The site on this target, the phenylpyruvate tautomerase PptA from Natranaerovirga, posed a problem of mixed chemistry. Its largely helical surface interleaved acidic and basic side chains with small polar and hydrophobic ones, so a binder had to cover nonpolar patches while accommodating charges of both signs.

The target sequence: MPLISSYVSTSLDEQKKETLKTEFGKIITTIPGKTEKSLMLTFQDNISTYFRGDQTDCSYLEVKLFGSADKEYKAQLVEKLTACVASNCNIPSENIYITVSEIFDWSSNGQLLEKK

The starting antibody Fv: VH: EVKLVESGGGLVKPGGSLKLSCAASGFKLKFYDMSWVRQTADKRLEWVASIEFLGATSYSGSVKGRFTISRDIARNILYLQMSSLRSEDTAMYYCARSLYLYFMFSHWGQGTLVTVSS VL: DVVVTQTPLSLPVSLGDQASISCRSSEVNKKFFFLNFIEWYLQKPGQSPKLLIYKVSNRFPGVPDRFSGSGSGTDFTLKISRVEAEDLGVYYCFDASDDSPKFGGGTKLEIK

Backbone model:
Amino acid sequence: MPLISSYVSTSLDEQKKETLKTEFGKIITTIPGKTEKSLMLTFQDNISTYFRGDQTDCSYLEVKLFGSADKEYKAQLVEKLTACVASNCNIPSENIYITVSEIFDWSSNGQLLEKK
Amino acid sequence: EVKLVESGGGLVKPGGSLKLSCAASGFKLKFYDMSWVRQTADKRLEWVASIEFLGATSYSGSVKGRFTISRDIARNILYLQMSSLRSEDTAMYYCARSLYLYFMFSHWGQGTLVTVSS
Amino acid sequence: DVVVTQTPLSLPVSLGDQASISCRSSEVNKKFFFLNFIEWYLQKPGQSPKLLIYKVSNRFPGVPDRFSGSGSGTDFTLKISRVEAEDLGVYYCFDASDDSPKFGGGTKLEIK
């Protein structure tokens, strides 16, 4: 069960969102056991954002993963997500923040999932 | 530093077989899409084959059924098994790594020469 | 199969000139909302190709901003605003937007 919440200071038209959706669906498989079938994506664009004290083109991604994942896989995930957002949104990689959280209390269909 | 080093090229007769290797360092093959691209004497470039990081393979129509792309994840080596070689397969063969997905060949090896001649 | 046509085949220039190279794909991409994603490569003599531009207009890190890519549909252009000696070589476009990706035939950028 992964969730990626994308906050982008610039505009995302529907073609960009569809492209990001497709590429994030492939990229999430970098984490063992994560697939697009369980992936939720949210996009918010034109978000008023101050970075380093200025308004500039930037993006923040919150990644939430049910359960744990080795650091190596998370490092590869953020590298690919950064390249993907930089490519599709024309945002410098240095202006992209990503946080990755391991979540152990995750609900689906009203049921709290059991950690393996 | 990302490096790709091809080997296994040489002279082979039509109908013969050859196996190319690409030794990768500075990254792990299991996380990247990899491709073979060839360049003929007239300087034309042709995409030959790709293997996605999850293992799905694809081939150009000119080599499908004759060439097989594969990899050894543990040794970090990409392969191209070539069979039923033809004179038009004569080329410099490059191994290439994608930037993060698909093609976008951000890293190339130096190439290995394959000559198919009677 | 997609056919990728690149023009001109040879482009003689003087240093400091603007250069423009055209790439045309015979079909629109069926996987990316009918958009063709074009890549541009430079190959200098004795070297492997180097990525310059990906997804039509994105410069690969380290590529000077005098290089710009543009285009849409099936027609794409690489421009060099002020040619320098290090820019000489063969330029290839690559249609990465299809199941059977194809290189253009190349354009040799050379001194008059």

Numbering runs sequentially along each chain, without an antibody numbering scheme. All structures and binding changes here were computed, and none was measured at the bench.

At the start, heavy-chain CDR-H1 lay against the target's Glu72 to Lys80 stretch, CDR-H3 covered Glu23, Lys26 and Ile27, and the light chain reached Glu18, Ser87 and Asn88. Each trial was compared with the parent, the best design up to that point.

## Trial 1: heavy-chain 30 and 32

With heavy-chain Lys30 to His and Tyr32 to Ile, the modelled complex appeared far less stable than the parent. Lys30 had hydrogen-bonded to the target's Tyr73, and Tyr32 to its Glu79. Histidine has less reach than lysine and isoleucine has no hydroxyl, but the variant could not be placed reliably, and neither swap could be blamed alone.

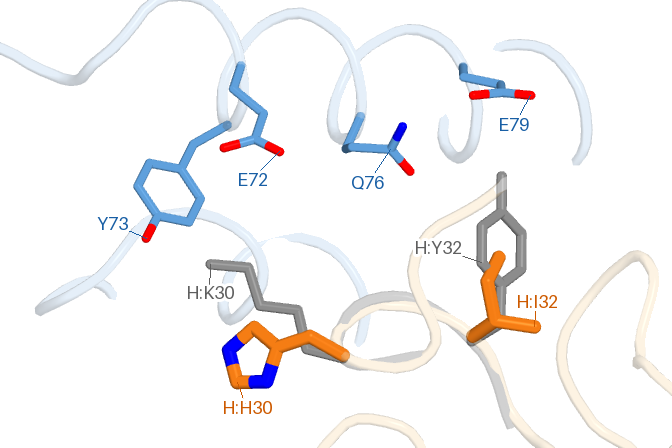
Heavy-chain Lys30 to His and Tyr32 to Ile, overlaid on the parent's pose near target Glu72, Tyr73 and Glu79, with old side chains gray, new ones orange and target residues blue. These views use one predicted model apiece and draw its polar contacts as dashes; a bond that most other predictions lack is treated as absent in the text.

## Trial 2: heavy-chain 28 and 31

Given heavy-chain Lys28 to Gly and Phe31 to Thr, the binder was predicted to engage the target far less readily. Lys28 had formed a salt bridge with the target's Glu72, while Phe31 had nestled among Thr30, Glu72, Tyr73 and Gln76. No dependable pose emerged, perhaps because a charge and a broad packing surface were removed together.

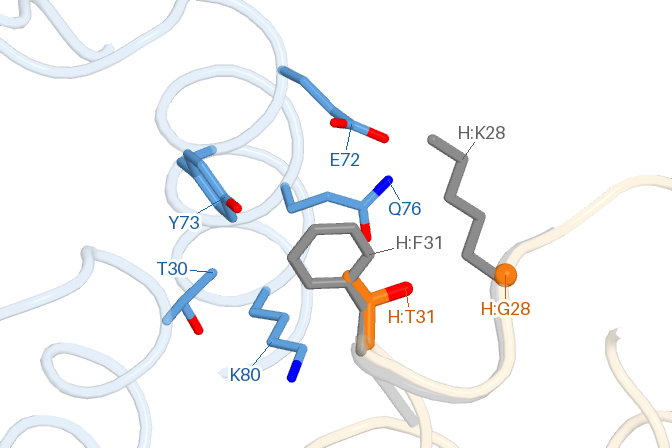
Heavy-chain Lys28 to Gly and Phe31 to Thr, overlaid on the parent's pose near target Thr30, Glu72, Tyr73 and Gln76.

## Trial 3: light-chain 33

The light-chain Phe33 to Lys variant was predicted to bind tighter than the parent. This CDR-L1 phenylalanine had rested against the target's Glu18, whereas the lysine found no lasting partner. Light-chain Phe34 gained a backbone hydrogen bond to the target's Gln15, and heavy-chain Lys30 lost its bond to Tyr73. Lysine may suit an acidic neighborhood better than a ring does, though no salt bridge appeared. This variant became the parent.

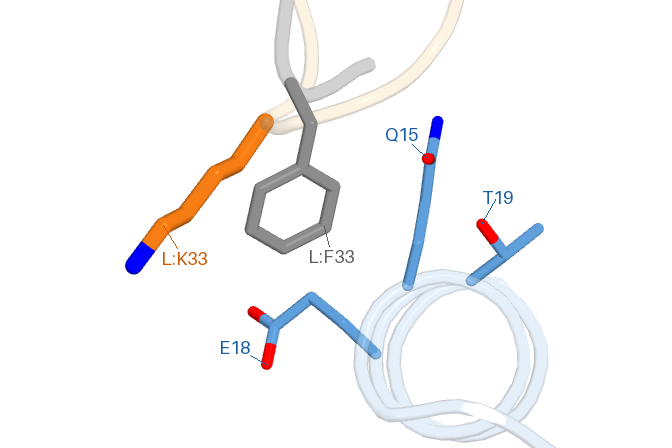
Light-chain Phe33 to Lys, with target Gln15, Glu18 and Thr19.

## Trial 4: light-chain 32 and 36

After light-chain Phe32 to Asn and Asn36 to His, the modelled interface was plausibly as stable as before. Phe32 had leaned on the target's Thr22, a contact the asparagine gave up, and position 36 made no persistent contact in either form. The Thr22 packing seemed dispensable, and the parent stayed.

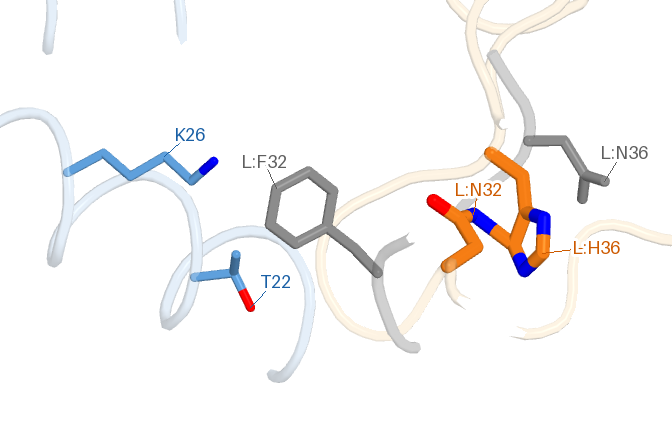
Light-chain Phe32 to Asn and Asn36 to His, with target Thr22 and Lys26.

## Trial 5: heavy-chain 32 and 53

Carrying heavy-chain Tyr32 to Phe and Phe53 to Tyr, the predicted complex looked about as stable as the parent. Without its hydroxyl, position 32 lost the bond to the target's Glu79 and only grazed Gln76. Position 53 in CDR-H2, previously in glancing contact, now hydrogen-bonded to the target's Thr29 and the backbone of Lys26 and Thr30. Loss and gain may have cancelled, or both may have mattered little. Neither swap was kept.

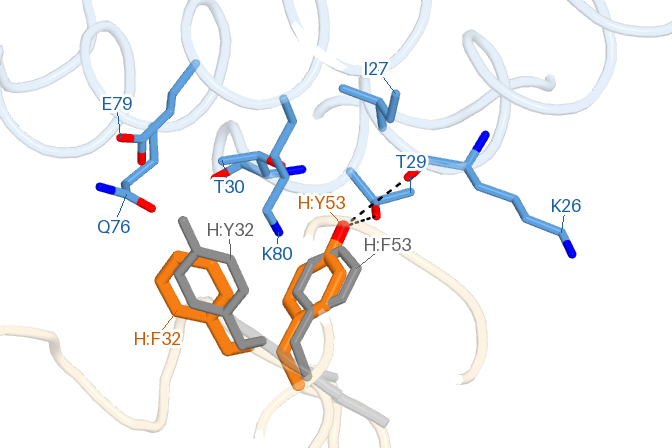
Heavy-chain Tyr32 to Phe and Phe53 to Tyr, with target Lys26, Thr29, Thr30, Gln76 and Glu79.

## Trial 6: heavy-chain 28 and light-chain 32

With heavy-chain Lys28 to Pro and light-chain Phe32 to Ile, the binder was expected to bind far less readily. The old side chains had met the target's Glu72 and Thr22, respectively, and the variant had no trustworthy pose. Since Phe32 had already proved replaceable, suspicion fell on the proline, which removed a salt bridge and would constrain the loop, but the swaps were not tested separately.

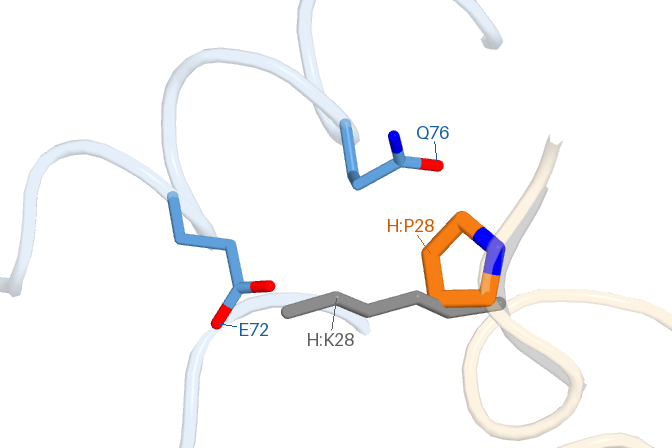
Heavy-chain Lys28 to Pro, overlaid on the parent's pose near target Glu72 and Gln76.

## Trial 7: heavy-chain 31

Against the parent, the heavy-chain Phe31 to Ser variant was predicted to bind far more weakly. It had no convincing placement, and this time a single swap was responsible. Serine presumably could not fill the space the ring had occupied among the target's Thr30, Glu72, Tyr73 and Gln76.

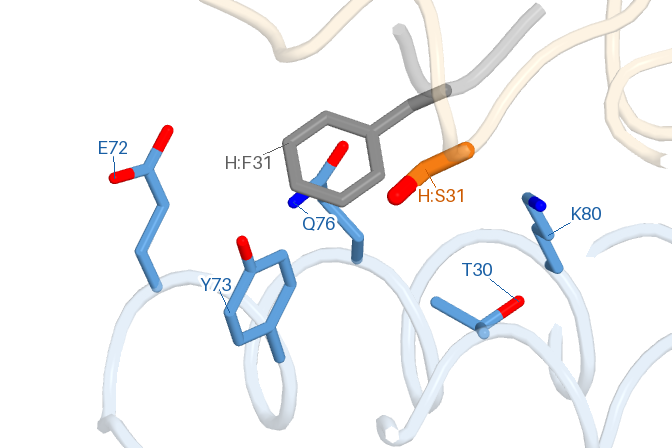
Heavy-chain Phe31 to Ser, with target Thr30, Glu72, Tyr73, Gln76 and Lys80.

## Trial 8: heavy-chain 100

The computed interface after heavy-chain Tyr100 to Pro was plausibly far less stable. This CDR-H3 tyrosine had hydrogen-bonded to the target's Glu23 and Ser87 while lying against Glu23, Ile27, Ala83 and Cys84. Proline offers neither the broad ring nor the hydroxyl, and might also have distorted the loop. The variant's position on the target was left uncertain.

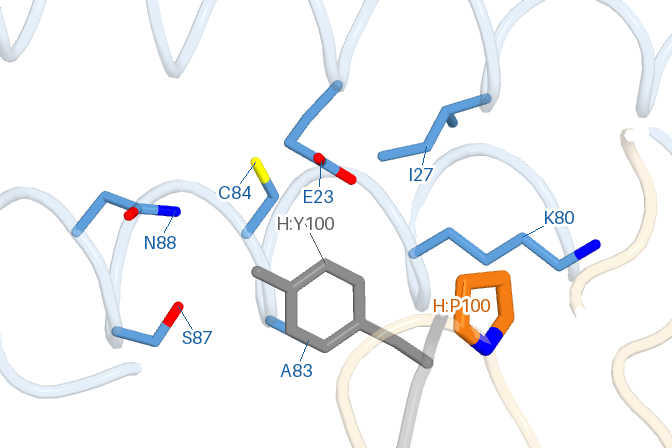
Heavy-chain Tyr100 to Pro, with target Glu23, Ile27, Ala83, Cys84 and Ser87.

## Trial 9: heavy-chain 100

Carrying heavy-chain Tyr100 to Ile, the modelled complex appeared far less stable than the parent. Of the tyrosine's target partners, isoleucine retained only Ala83, suggesting that hydrophobicity alone was insufficient. Around the target's Lys26, heavy-chain Asp33 and Glu52 gained salt bridges and Phe53 gained packing, while Tyr102 lost its contact. Those gains evidently did not compensate.

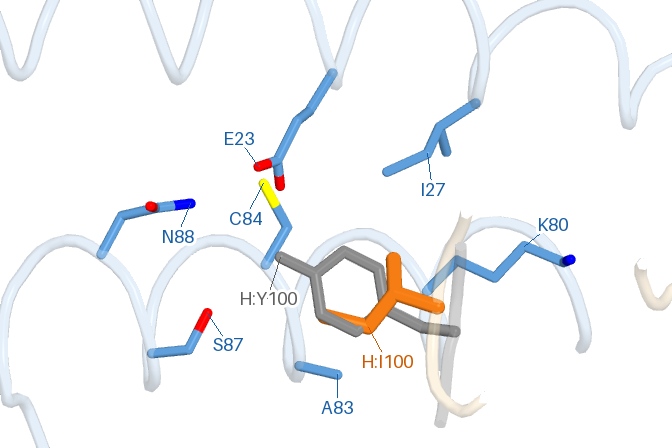
Heavy-chain Tyr100 to Ile, with target Glu23, Ile27, Ala83, Cys84 and Ser87.

## Trial 10: heavy-chain 52 and light-chain 32

Given heavy-chain Glu52 to Asp and light-chain Phe32 to Gln, the binder was predicted to engage the target more readily. Glu52 had made no stable contact, but the shorter aspartate sat against the target's Lys26 and formed a salt bridge. Heavy-chain Asp33 also paired with that lysine, and Phe53 settled against Lys26 and Thr30.

On the light chain, Gln32 let go of the target's Thr22, Phe34 lost its bond to Gln15, and Leu35 left Thr19. Better accommodation of Lys26 seemed the likelier explanation, although neither swap was isolated. Both were carried into the new parent.

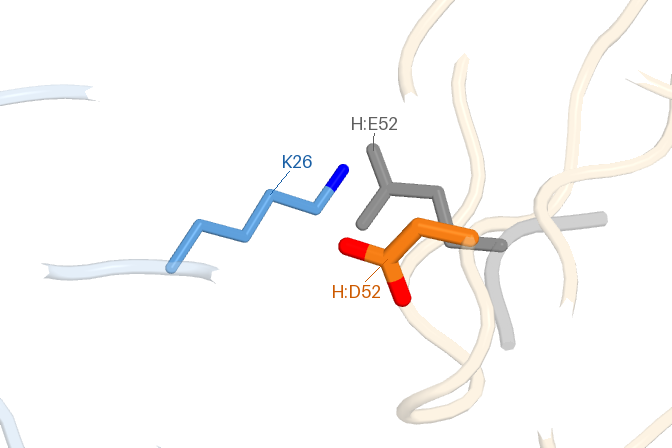
Heavy-chain Glu52 to Asp, with target Lys26.

## Trial 11: heavy-chain 100

On this parent, the heavy-chain Tyr100 to Ile variant was predicted to bind more weakly. Isoleucine again reached only the target's Ala83, forfeiting the hydrogen bonds to Glu23 and Ser87 and a backbone bond to Lys80. Heavy-chain Phe53 also left Thr30, and Tyr102 left Glu23. The penalty was smaller than before, possibly cushioned by the contacts around Lys26.

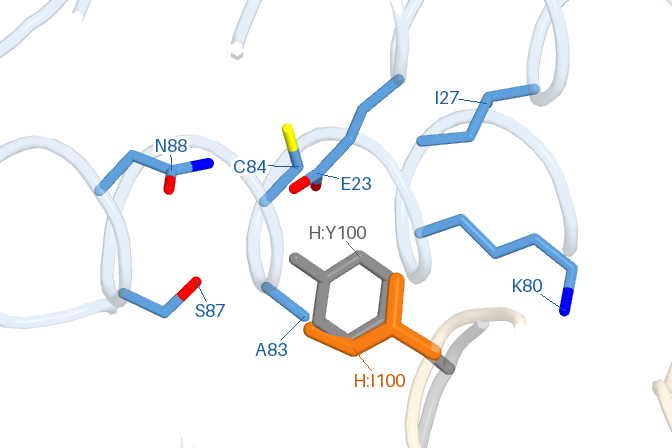
Heavy-chain Tyr100 to Ile, with target Glu23, Lys80, Ala83 and Ser87.

## Trial 12: light-chain 32

After light-chain Gln32 to Arg, the modelled interface was plausibly as stable as before. Neither side chain held on to the target, so the added charge probably had little to act on. Glutamine was retained.

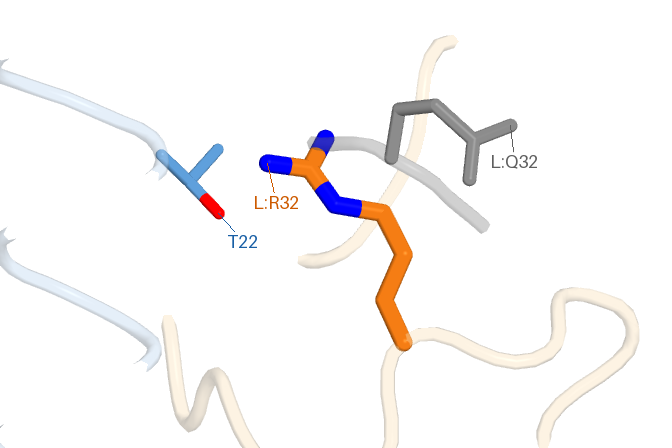
Light-chain Gln32 to Arg near target Thr22, with the parent overlaid on the variant's pose.

## Trial 13: heavy-chain 54

With heavy-chain Leu54 to Thr, the predicted complex appeared about as stable as the parent. Leucine had packed against the target's Thr29, which the smaller threonine merely brushed. That contact apparently contributed little, and the parent was unchanged.

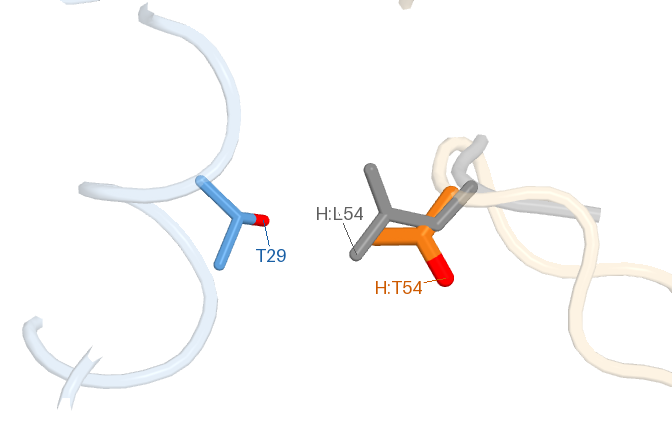
Heavy-chain Leu54 to Thr, with target Thr29.

## Trial 14: heavy-chain 33

Bearing heavy-chain Asp33 to Phe, the binder was expected to bind less readily. The salt bridge to the target's Lys26 vanished, and the ring found no consistent contact. Heavy-chain Asp52 and Phe53 also disengaged from Lys26, with Phe53 now meeting Lys80. A bulky, uncharged residue seemed to upset the whole arrangement around Lys26.

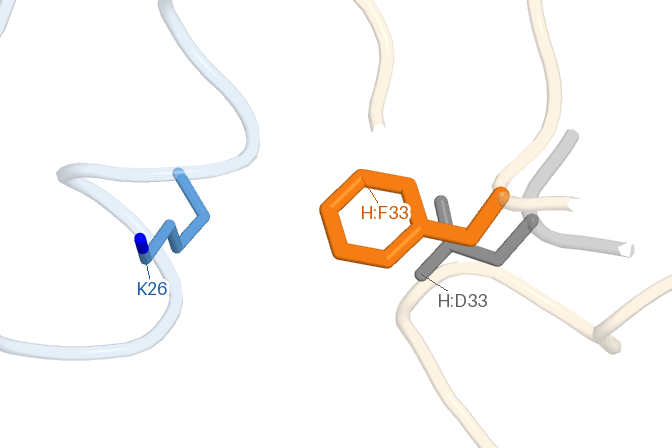
Heavy-chain Asp33 to Phe, with target Lys26.

## Trial 15: heavy-chain 102

The heavy-chain Tyr102 to Arg variant and the parent were predicted to bind about equally. Tyrosine had lain against the target's Glu23 and Lys26, while arginine engaged neither steadily. Heavy-chain Tyr100 gained packing against Lys80, and Asp33 lost its salt bridge, suggesting that this bridge could be spared while Asp52 still held Lys26. The swap was not kept.

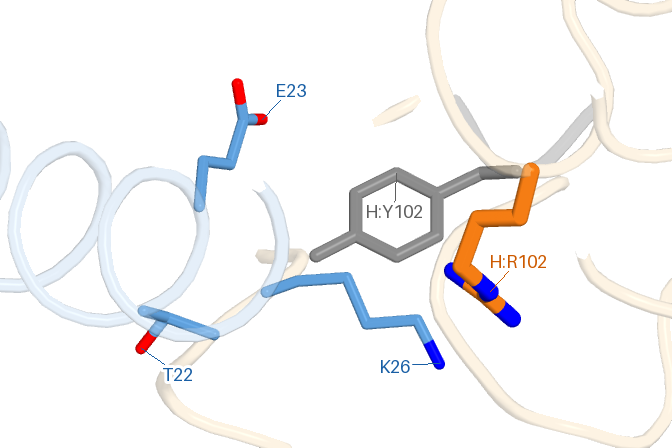
Heavy-chain Tyr102 to Arg, with target Thr22, Glu23 and Lys26.

## Trial 16: heavy-chain 31

The computed interface after heavy-chain Phe31 to Leu was plausibly far less stable. Leucine preserved packing against the target's Thr30, Tyr73 and Gln76 and the backbone bond to Lys80, but no longer reached Glu72. Heavy-chain Lys30 lost a salt bridge to Glu72, Asp33 lost its bridge to Lys26, and Asp52 no longer packed against that lysine. The flat ring may have helped seat the neighboring residues as well as itself.

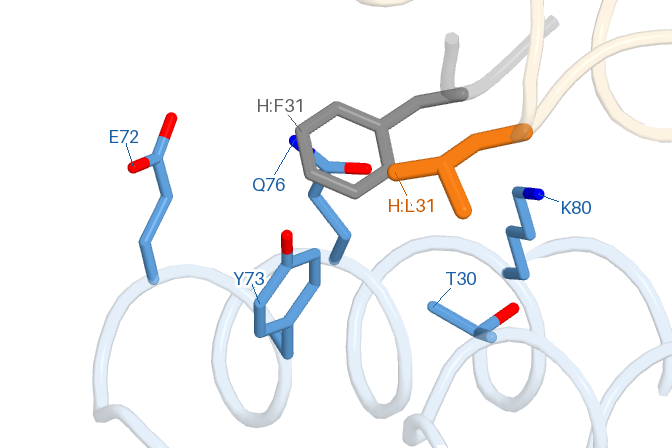
Heavy-chain Phe31 to Leu, with target Thr30, Glu72, Tyr73, Gln76 and Lys80.

## What the target asked for

The best design came from trial 10 and carried heavy-chain Glu52 to Asp, light-chain Phe32 to Gln and light-chain Phe33 to Lys. It was predicted to bind far better than the start, with a confidently modelled interface.

The final sequence: VH: EVKLVESGGGLVKPGGSLKLSCAASGFKLKFYDMSWVRQTADKRLEWVASIDFLGATSYSGSVKGRFTISRDIARNILYLQMSSLRSEDTAMYYCARSLYLYFMFSHWGQGTLVTVSS VL: DVVVTQTPLSLPVSLGDQASISCRSSEVNKKQKFLNFIEWYLQKPGQSPKLLIYKVSNRFPGVPDRFSGSGSGTDFTLKISRVEAEDLGVYYCFDASDDSPKFGGGTKLEIK

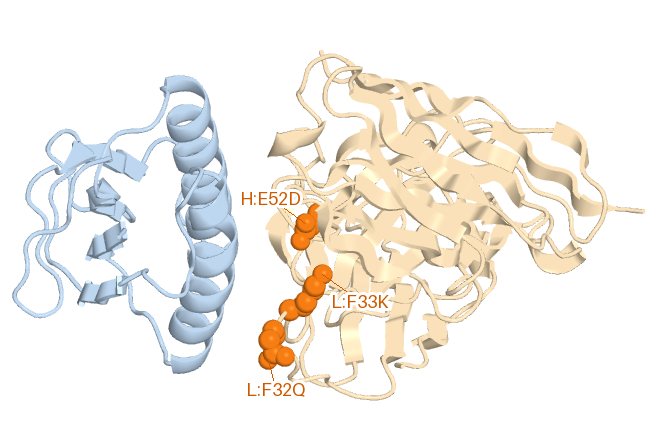
The whole final complex, with the target pale blue, the binder pale orange and side chains that differ from the start as orange spheres.

The predictions favored two heavy-chain aromatic anchors: Phe31 against the target's Thr30, Glu72, Tyr73 and Gln76, and Tyr100 spanning Ile27, Ala83 and Cys84 while hydrogen-bonding to Glu23 and Ser87. Around these, they favored complementary charges, with heavy-chain Asp33 and Asp52 facing the target's Lys26. Heavy-chain Lys28 and Lys30 paired with Glu72, and light-chain Lys55 with Glu23, though none of these lysines was tested alone.

Light-chain 33 did better with lysine than phenylalanine, light-chain 32 accepted several polar side chains, and heavy-chain 54 and 102 each tolerated the replacement tried. The changes to avoid, by these predictions, were smaller or aliphatic residues at either anchor and a bulky hydrophobe at heavy-chain 33, beside the target's Lys26.